Client: My target is a Chloroflexota protein containing an Activator of Hsp90 ATPase homologue 1/2-like C-terminal domain: MADVEKSRTIRAPIAAVWAALTDVDGIEGWMGVGQVQELDLTIGGRIAFFGDSTTGAFTVIDRPRRLAYTWRQAEWPAGWADSRVEWELSPAAEGTTVRLCHSHFPNEAERVSHDEGWDTYFLDPLQSRLESAD

My starting design is a 74-residue minibinder: QEEIKKEVENLTPAEKKVLLIFLEHGSFAGFYLANKLKDTVSEESIERAFRIFVALKKNEELGYKVYKELKENQ

This is the structural model for those sequences.
Amino acid sequence: MADVEKSRTIRAPIAAVWAALTDVDGIEGWMGVGQVQELDLTIGGRIAFFGDSTTGAFTVIDRPRRLAYTWRQAEWPAGWADSRVEWELSPAAEGTTVRLCHSHFPNEAERVSHDEGWDTYFLDPLQSRLESAD
Amino acid sequence: QEEIKKEVENLTPAEKKVLLIFLEHGSFAGFYLANKLKDTVSEESIERAFRIFVALKKNEELGYKVYKELKENQ
């Protein structure tokens, strides 16, 4: 089963992209007010989005270049292993290249769902917010 | 269980449509699709349907039965 891999070059400084992924106000600026239930930015710290429908824990925090956490949906059985989300940020001539890898899906249906949703719910609004900010 | 089945029966038609979306697509894609209905379904209603969906996933047999009934009445 293939991983979901995405790449965008966002016209914003790497520090701004990092804040939009790690600061509650930064995240809610593009994800929506009230959509972050928990964000404990430390290794092993809990993440919870969308009314706790998505939860996980940080596994890598290497500011400003690498951020990783586990990821599961509330309906996944307790015996299923968590999936993994990895962000990698790098400077580019016109801003920041943002790479996303989501791996270890429990099945193809979850992979396909997330492949489309990463673009629509995450990367499109993230890019729009960062490129329109002053 | 009978309590969850009664909760499904008490949902509005719009909420049943949202529940069916979750049953067909899972929560990640399901929230994306359900959000397209926010002009006609409140966030509280979407959350209510979601909680019932999660409960149904813990009882696979009941979940499938609910899914079939909702598809037949669509």

How does it sit?

Consultant: Every structure and outcome here is computed, and none rests on binding measurements. On the binder's third helix, S27 hydrogen-bonds to target Q73 and E75, while F28 lies against W71, H114, G117 and F122. F31 touches target S53, Y32 touches T120 and Y121, and both make backbone hydrogen bonds to Y121. On its fourth helix, F50 meets target S53, while F53 and K57 meet E75. Each round is compared with the template, the best design so far.

Client: What about Y to V at position 32 with K to H at position 57?

Consultant: Y32 rests on target T120 and Y121, and K57 on E75. The pair comes out behind in the prediction, without a reliable pose. Lost aromatic surface or weaker charge pairing could be responsible.

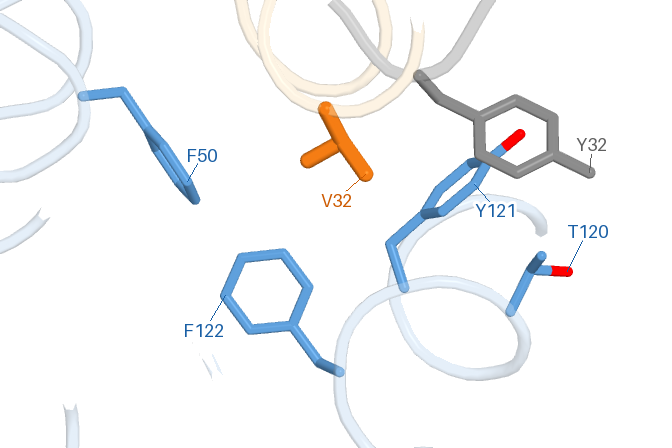
Y to V at position 32 near target T120 and Y121, with the old side chain gray, the new orange and target residues blue. In every panel, a dashed line is a polar contact in that particular model; some don't hold up in repeat predictions, and the text doesn't count them.

Client: A to G at position 29 and F to Q at position 50?

Consultant: A29 grazes target S113, and binder F50 contacts S53. This design is predicted to bind worse, and its placement is uncertain. Glycine may loosen the helix, or glutamine may be too polar here.

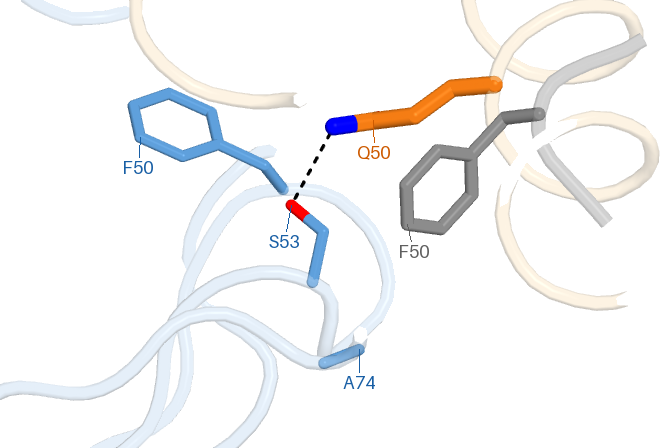
F to Q at position 50, with target F50, S53 and A74.

Client: S to Q at position 27 and F to Y at position 53?

Consultant: S27 bonds to target Q73 and E75, and F53 leans on E75. The prediction puts this far behind, with no dependable pose. Either larger side chain might disturb the fit around E75.

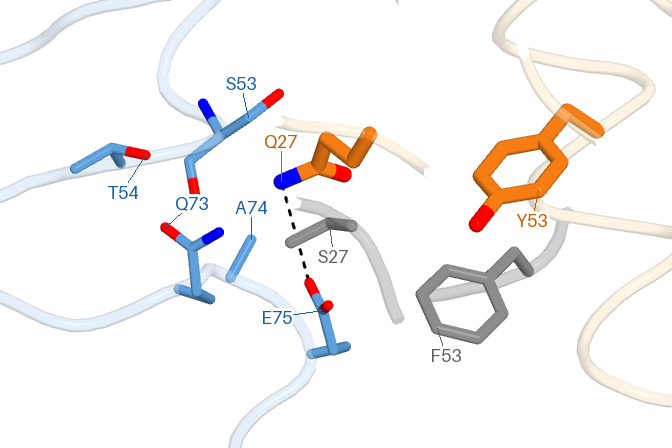
S to Q at position 27 and F to Y at position 53, near target Q73 and E75.

Client: F to N at position 53 and V to F at position 54?

Consultant: F53 covers target E75, while V54 brushes A74. These swaps are predicted to be very damaging, and no clear pose emerges. Asparagine offers less packing surface, and the added ring may crowd the target's loop.

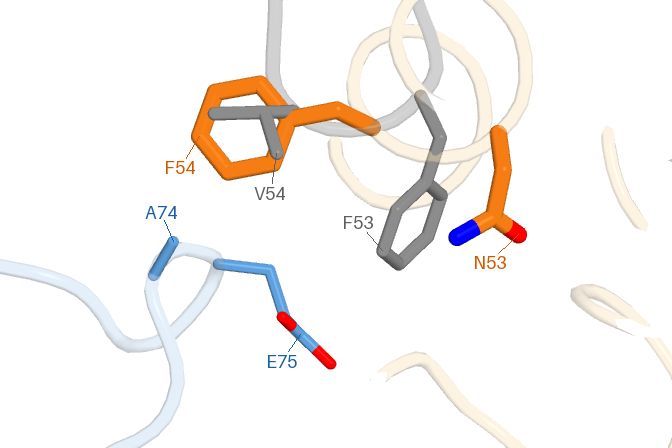
F to N at position 53 and V to F at position 54, beside target A74 and E75.

Client: F to M at position 31?

Consultant: F31 touches target S53 and bonds through its backbone to Y121. The swap is predicted to be tolerated, with no gain, so the template stays. Methionine settles against target F50, suggesting a flexible hydrophobic chain can replace the ring.

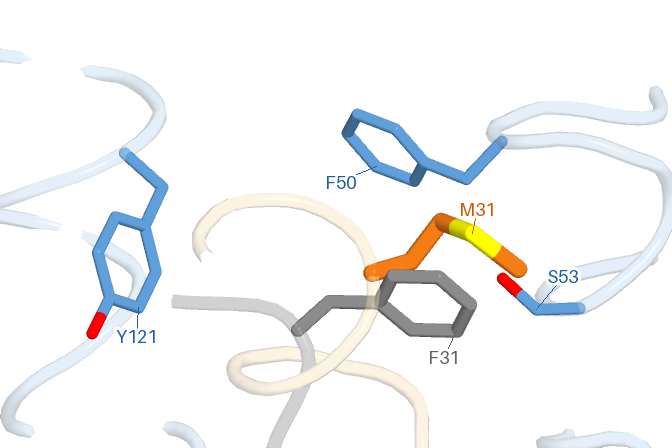
F to M at position 31, with target F50, S53 and Y121.

Client: S to N at position 27 and F to N at position 53?

Consultant: Both original residues contact target E75, and S27 also Q73. Predicted binding is far worse, with no trustworthy pose. Every pair replacing F53 has fallen far behind, which hints that its ring matters, though no swap isolates it.

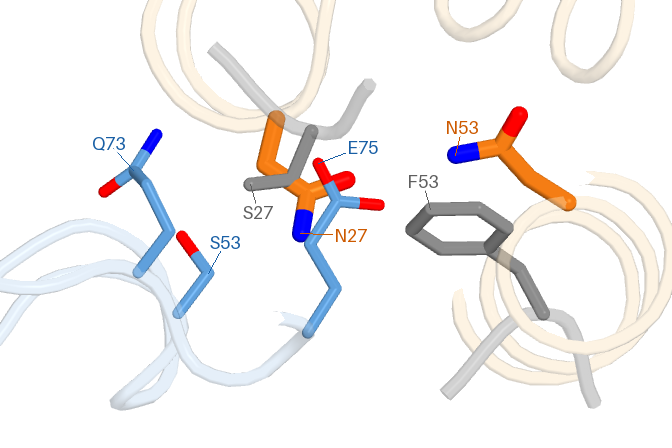
S to N at position 27 and F to N at position 53, near target Q73 and E75.

Client: H to N at position 25 and S to M at position 27?

Consultant: H25 skims target S113, and S27 bonds to Q73 and E75. The prediction is about level, leaving the template unchanged. The binder shifts: N25 grazes target E75, M27 meets F50 and Y121, F31 moves from S53 to Y121, and Y32 from Y121 to V112 and S113. Binder F50 leaves S53. New packing may offset the lost hydrogen bonds.

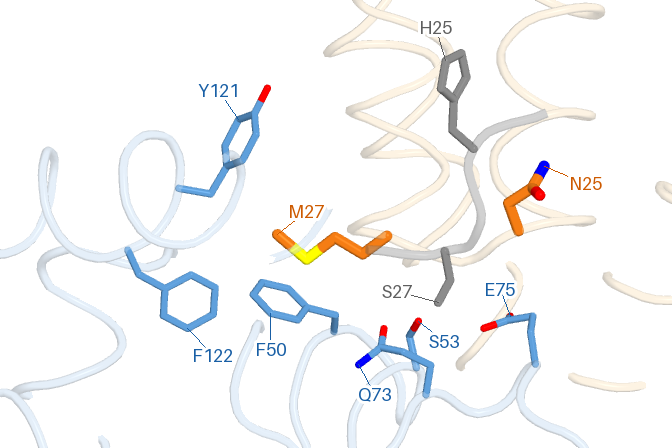
H to N at position 25 and S to M at position 27, with target F50, Q73, E75 and Y121.

Client: F to M at position 28?

Consultant: F28 nestles among target W71, H114, G117 and F122. Methionine comes out behind in the prediction, lacking a convincing pose. This aromatic pocket probably prefers a flat, rigid ring.

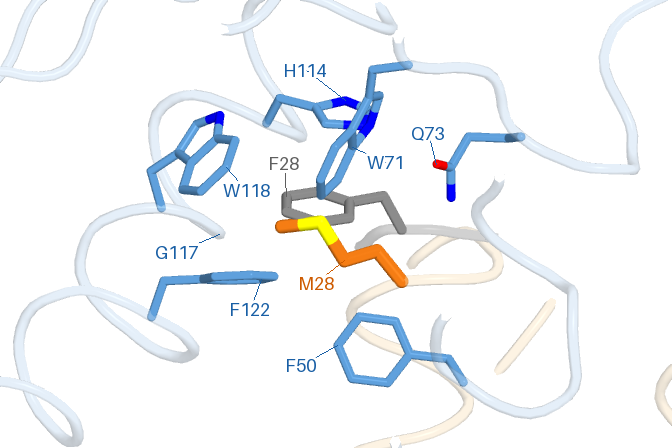
F to M at position 28, among target W71, H114, G117 and F122.

Client: A to I at position 29?

Consultant: A29 makes only glancing contact with target S113. Isoleucine is predicted to be advantageous and enters the template. It reaches target S113, E116 and Y121, while F28 adds W118. The larger hydrophobic chain likely fills space that alanine leaves empty.

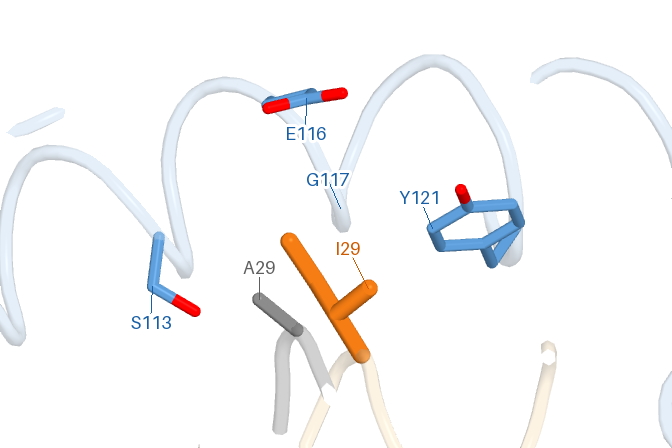
A to I at position 29, beside target S113, E116 and Y121.

Client: F to L at position 28 and I to S at position 29?

Consultant: F28 occupies the aromatic pocket, and I29 lies along target S113, E116 and Y121. The pair is predicted to bind far worse, with no settled pose. Shrinking both neighbors probably removes too much packing.

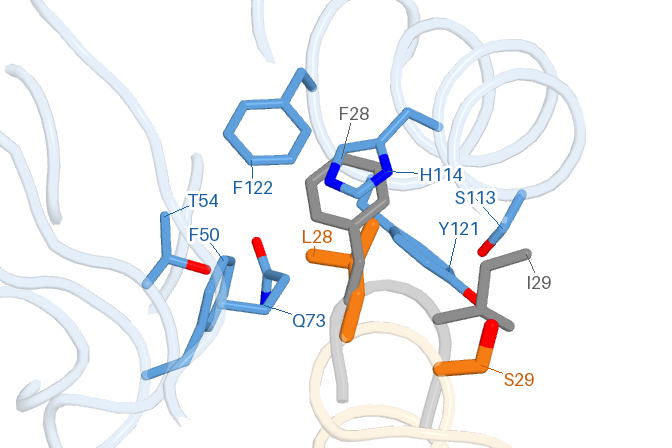
F to L at position 28 and I to S at position 29, near target S113, H114, Y121 and F122.

Client: I to A at position 29 and N to R at position 35?

Consultant: I29 has those same contacts, and N35 hardly reaches target Q35. This comes out behind in the prediction. A29 only brushes target S113 and Y121, and R35 still just grazes Q35, so undoing the isoleucine is the likely cost.

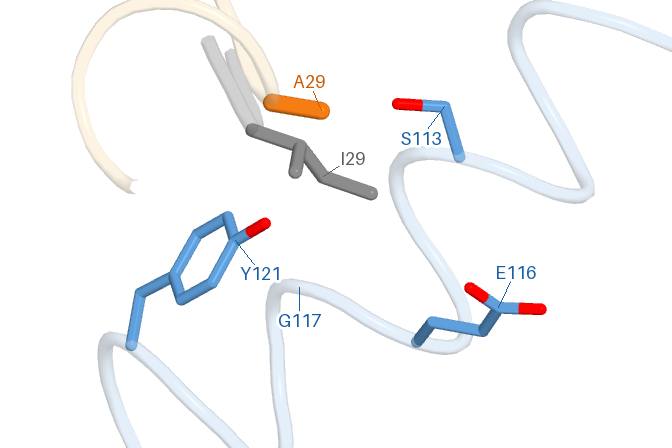
I to A at position 29, with target S113, E116 and Y121.

Client: E to Q at position 43 and F to V at position 50?

Consultant: E43 has no lasting target contact, and binder F50 now rests on S53 and A74. The pair comes out far ahead in the prediction and joins the template. Q43 hydrogen-bonds to target Q35, V50 skims S53, and binder E47 gains G51. The new bond, less negative charge near an acidic target, or a closer fit could each contribute.

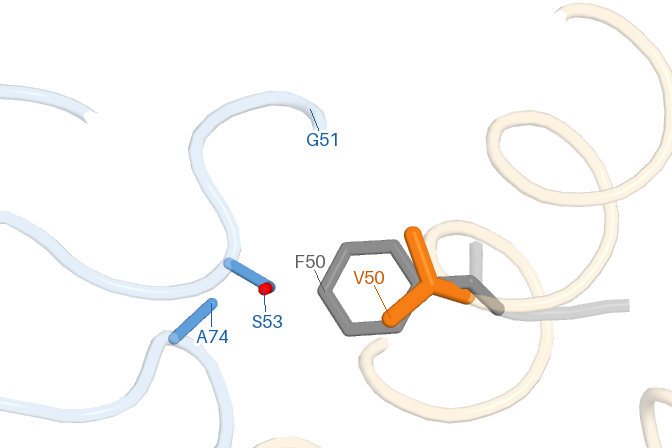
F to V at position 50, near target G51, S53 and A74.

Client: F to R at position 31?

Consultant: F31 now sits against target F50 and S53. Arginine is predicted to be highly damaging, leaving the pose unresolved. Since methionine is tolerated, burying a charge is the probable problem.

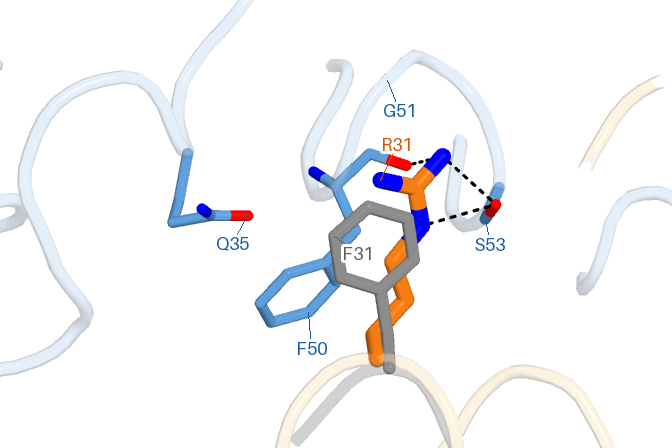
F to R at position 31, with target Q35, F50 and S53.

Client: F to W at position 28 and I to E at position 29?

Consultant: F28 fills its pocket, now also touching target Q73 and S113, and I29 contacts S113 and Y121. Much worse binding is predicted. W28 keeps those contacts and hydrogen-bonds to the S113 backbone, but E29 scarcely meets S113, and binder E47 loses G51. Glutamate may sacrifice packing and repel target E116, though tryptophan's bulk could also hurt.

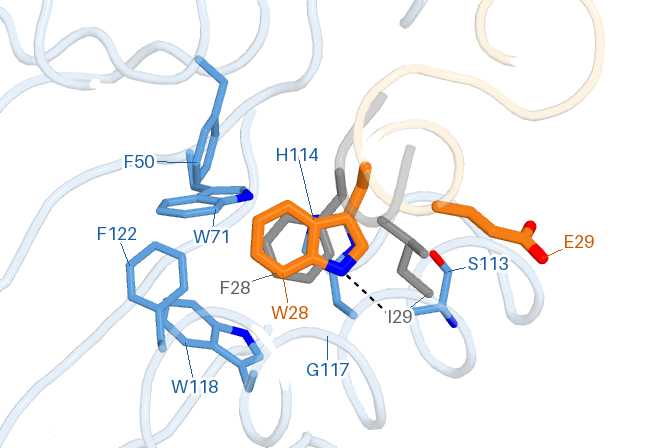
F to W at position 28 and I to E at position 29, near target W71, S113, H114 and F122.

Client: Y to F at position 32 and N to L at position 35?

Consultant: Y32 lies on target Y121, and N35 brushes Q35. This design is predicted to bind better and becomes the template. F32 contacts target F50, Y121 and F122, while L35 rests against Q35. Dropping the hydroxyl may let the ring settle among aromatics, but leucine may share the credit.

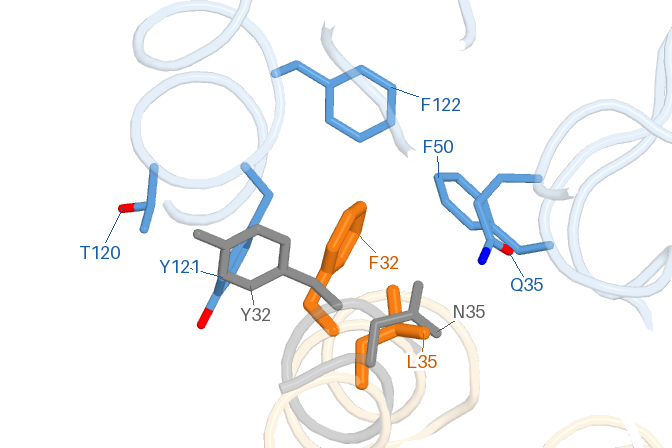
Y to F at position 32 and N to L at position 35, with target Q35, F50, Y121 and F122.

Client: I to T at position 46?

Consultant: I46 makes no persistent target contact. Threonine comes out far behind in the prediction. It makes none either, and binder V50 gains packing on target S53, so contacts don't explain the drop. Isoleucine may support the binder's fold.

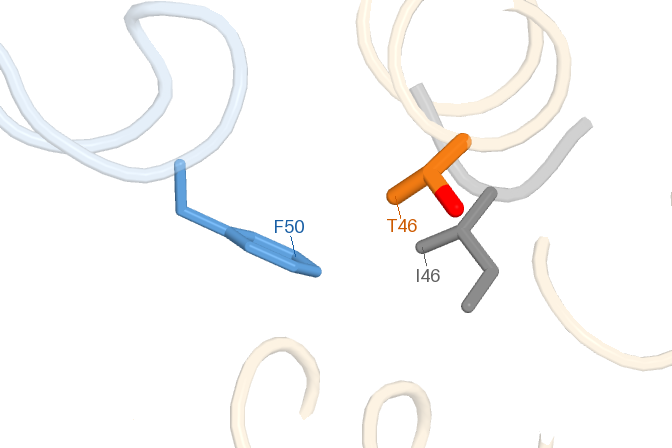
I to T at position 46, with target F50.

Client: H to Y at position 25?

Consultant: H25 now has no consistent target contact. The swap is predicted to be neutral and isn't kept. Tyrosine also stays clear, probably explaining the indifference.

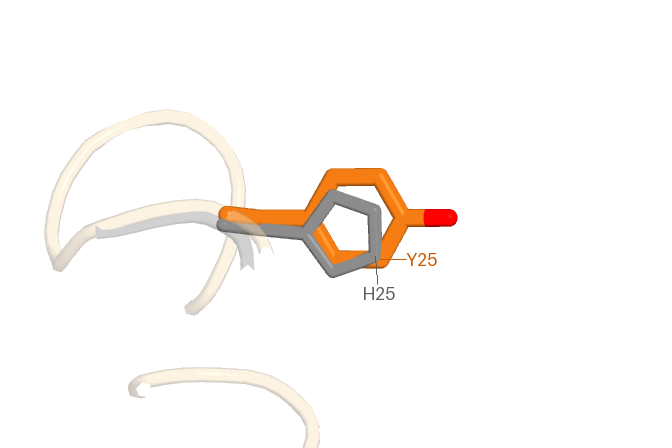
H to Y at position 25, with no target residue close enough to draw.

Client: Which design is best overall?

Consultant: The template carrying I29, F32, L35, Q43 and V50. It comes out far ahead of the start in the prediction, with a confidently modelled interface: QEEIKKEVENLTPAEKKVLLIFLEHGSFIGFFLALKLKDTVSQESIERAVRIFVALKKNEELGYKVYKELKENQ

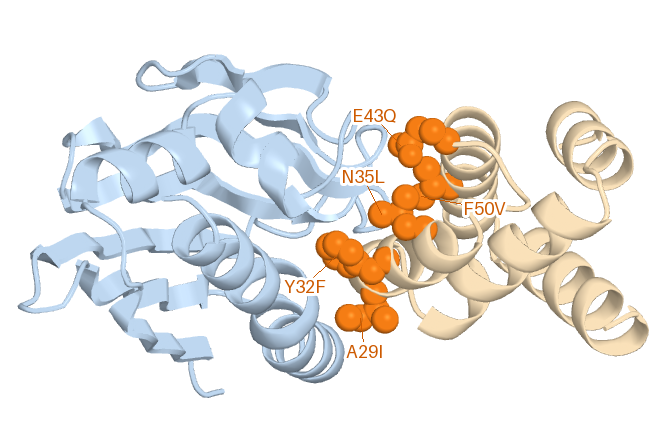
The final complex, target pale blue and binder pale orange, with side chains that differ from the start as orange spheres.

Client: What does this target want from a binder?

Consultant: The predictions favor a hydrophobic face on the third helix: phenylalanine at 28 in the pocket of target W71, H114 and F122, isoleucine at 29 against S113 and Y121, and phenylalanine or methionine at 31 against F50. They also favor two pairs whose members aren't separated: F32 among the target's aromatics with L35 on its Q35, and Q43 bonding to Q35 with a compact V50.

Around target E75, they support keeping binder F53, V54 and K57, plus S27 for hydrogen bonds, although a shifted pose tolerates M27 alongside N25. They disfavor losing the ring at 28, charge at 31, threonine at 46 and, judging from paired swaps, small or acidic residues at 29.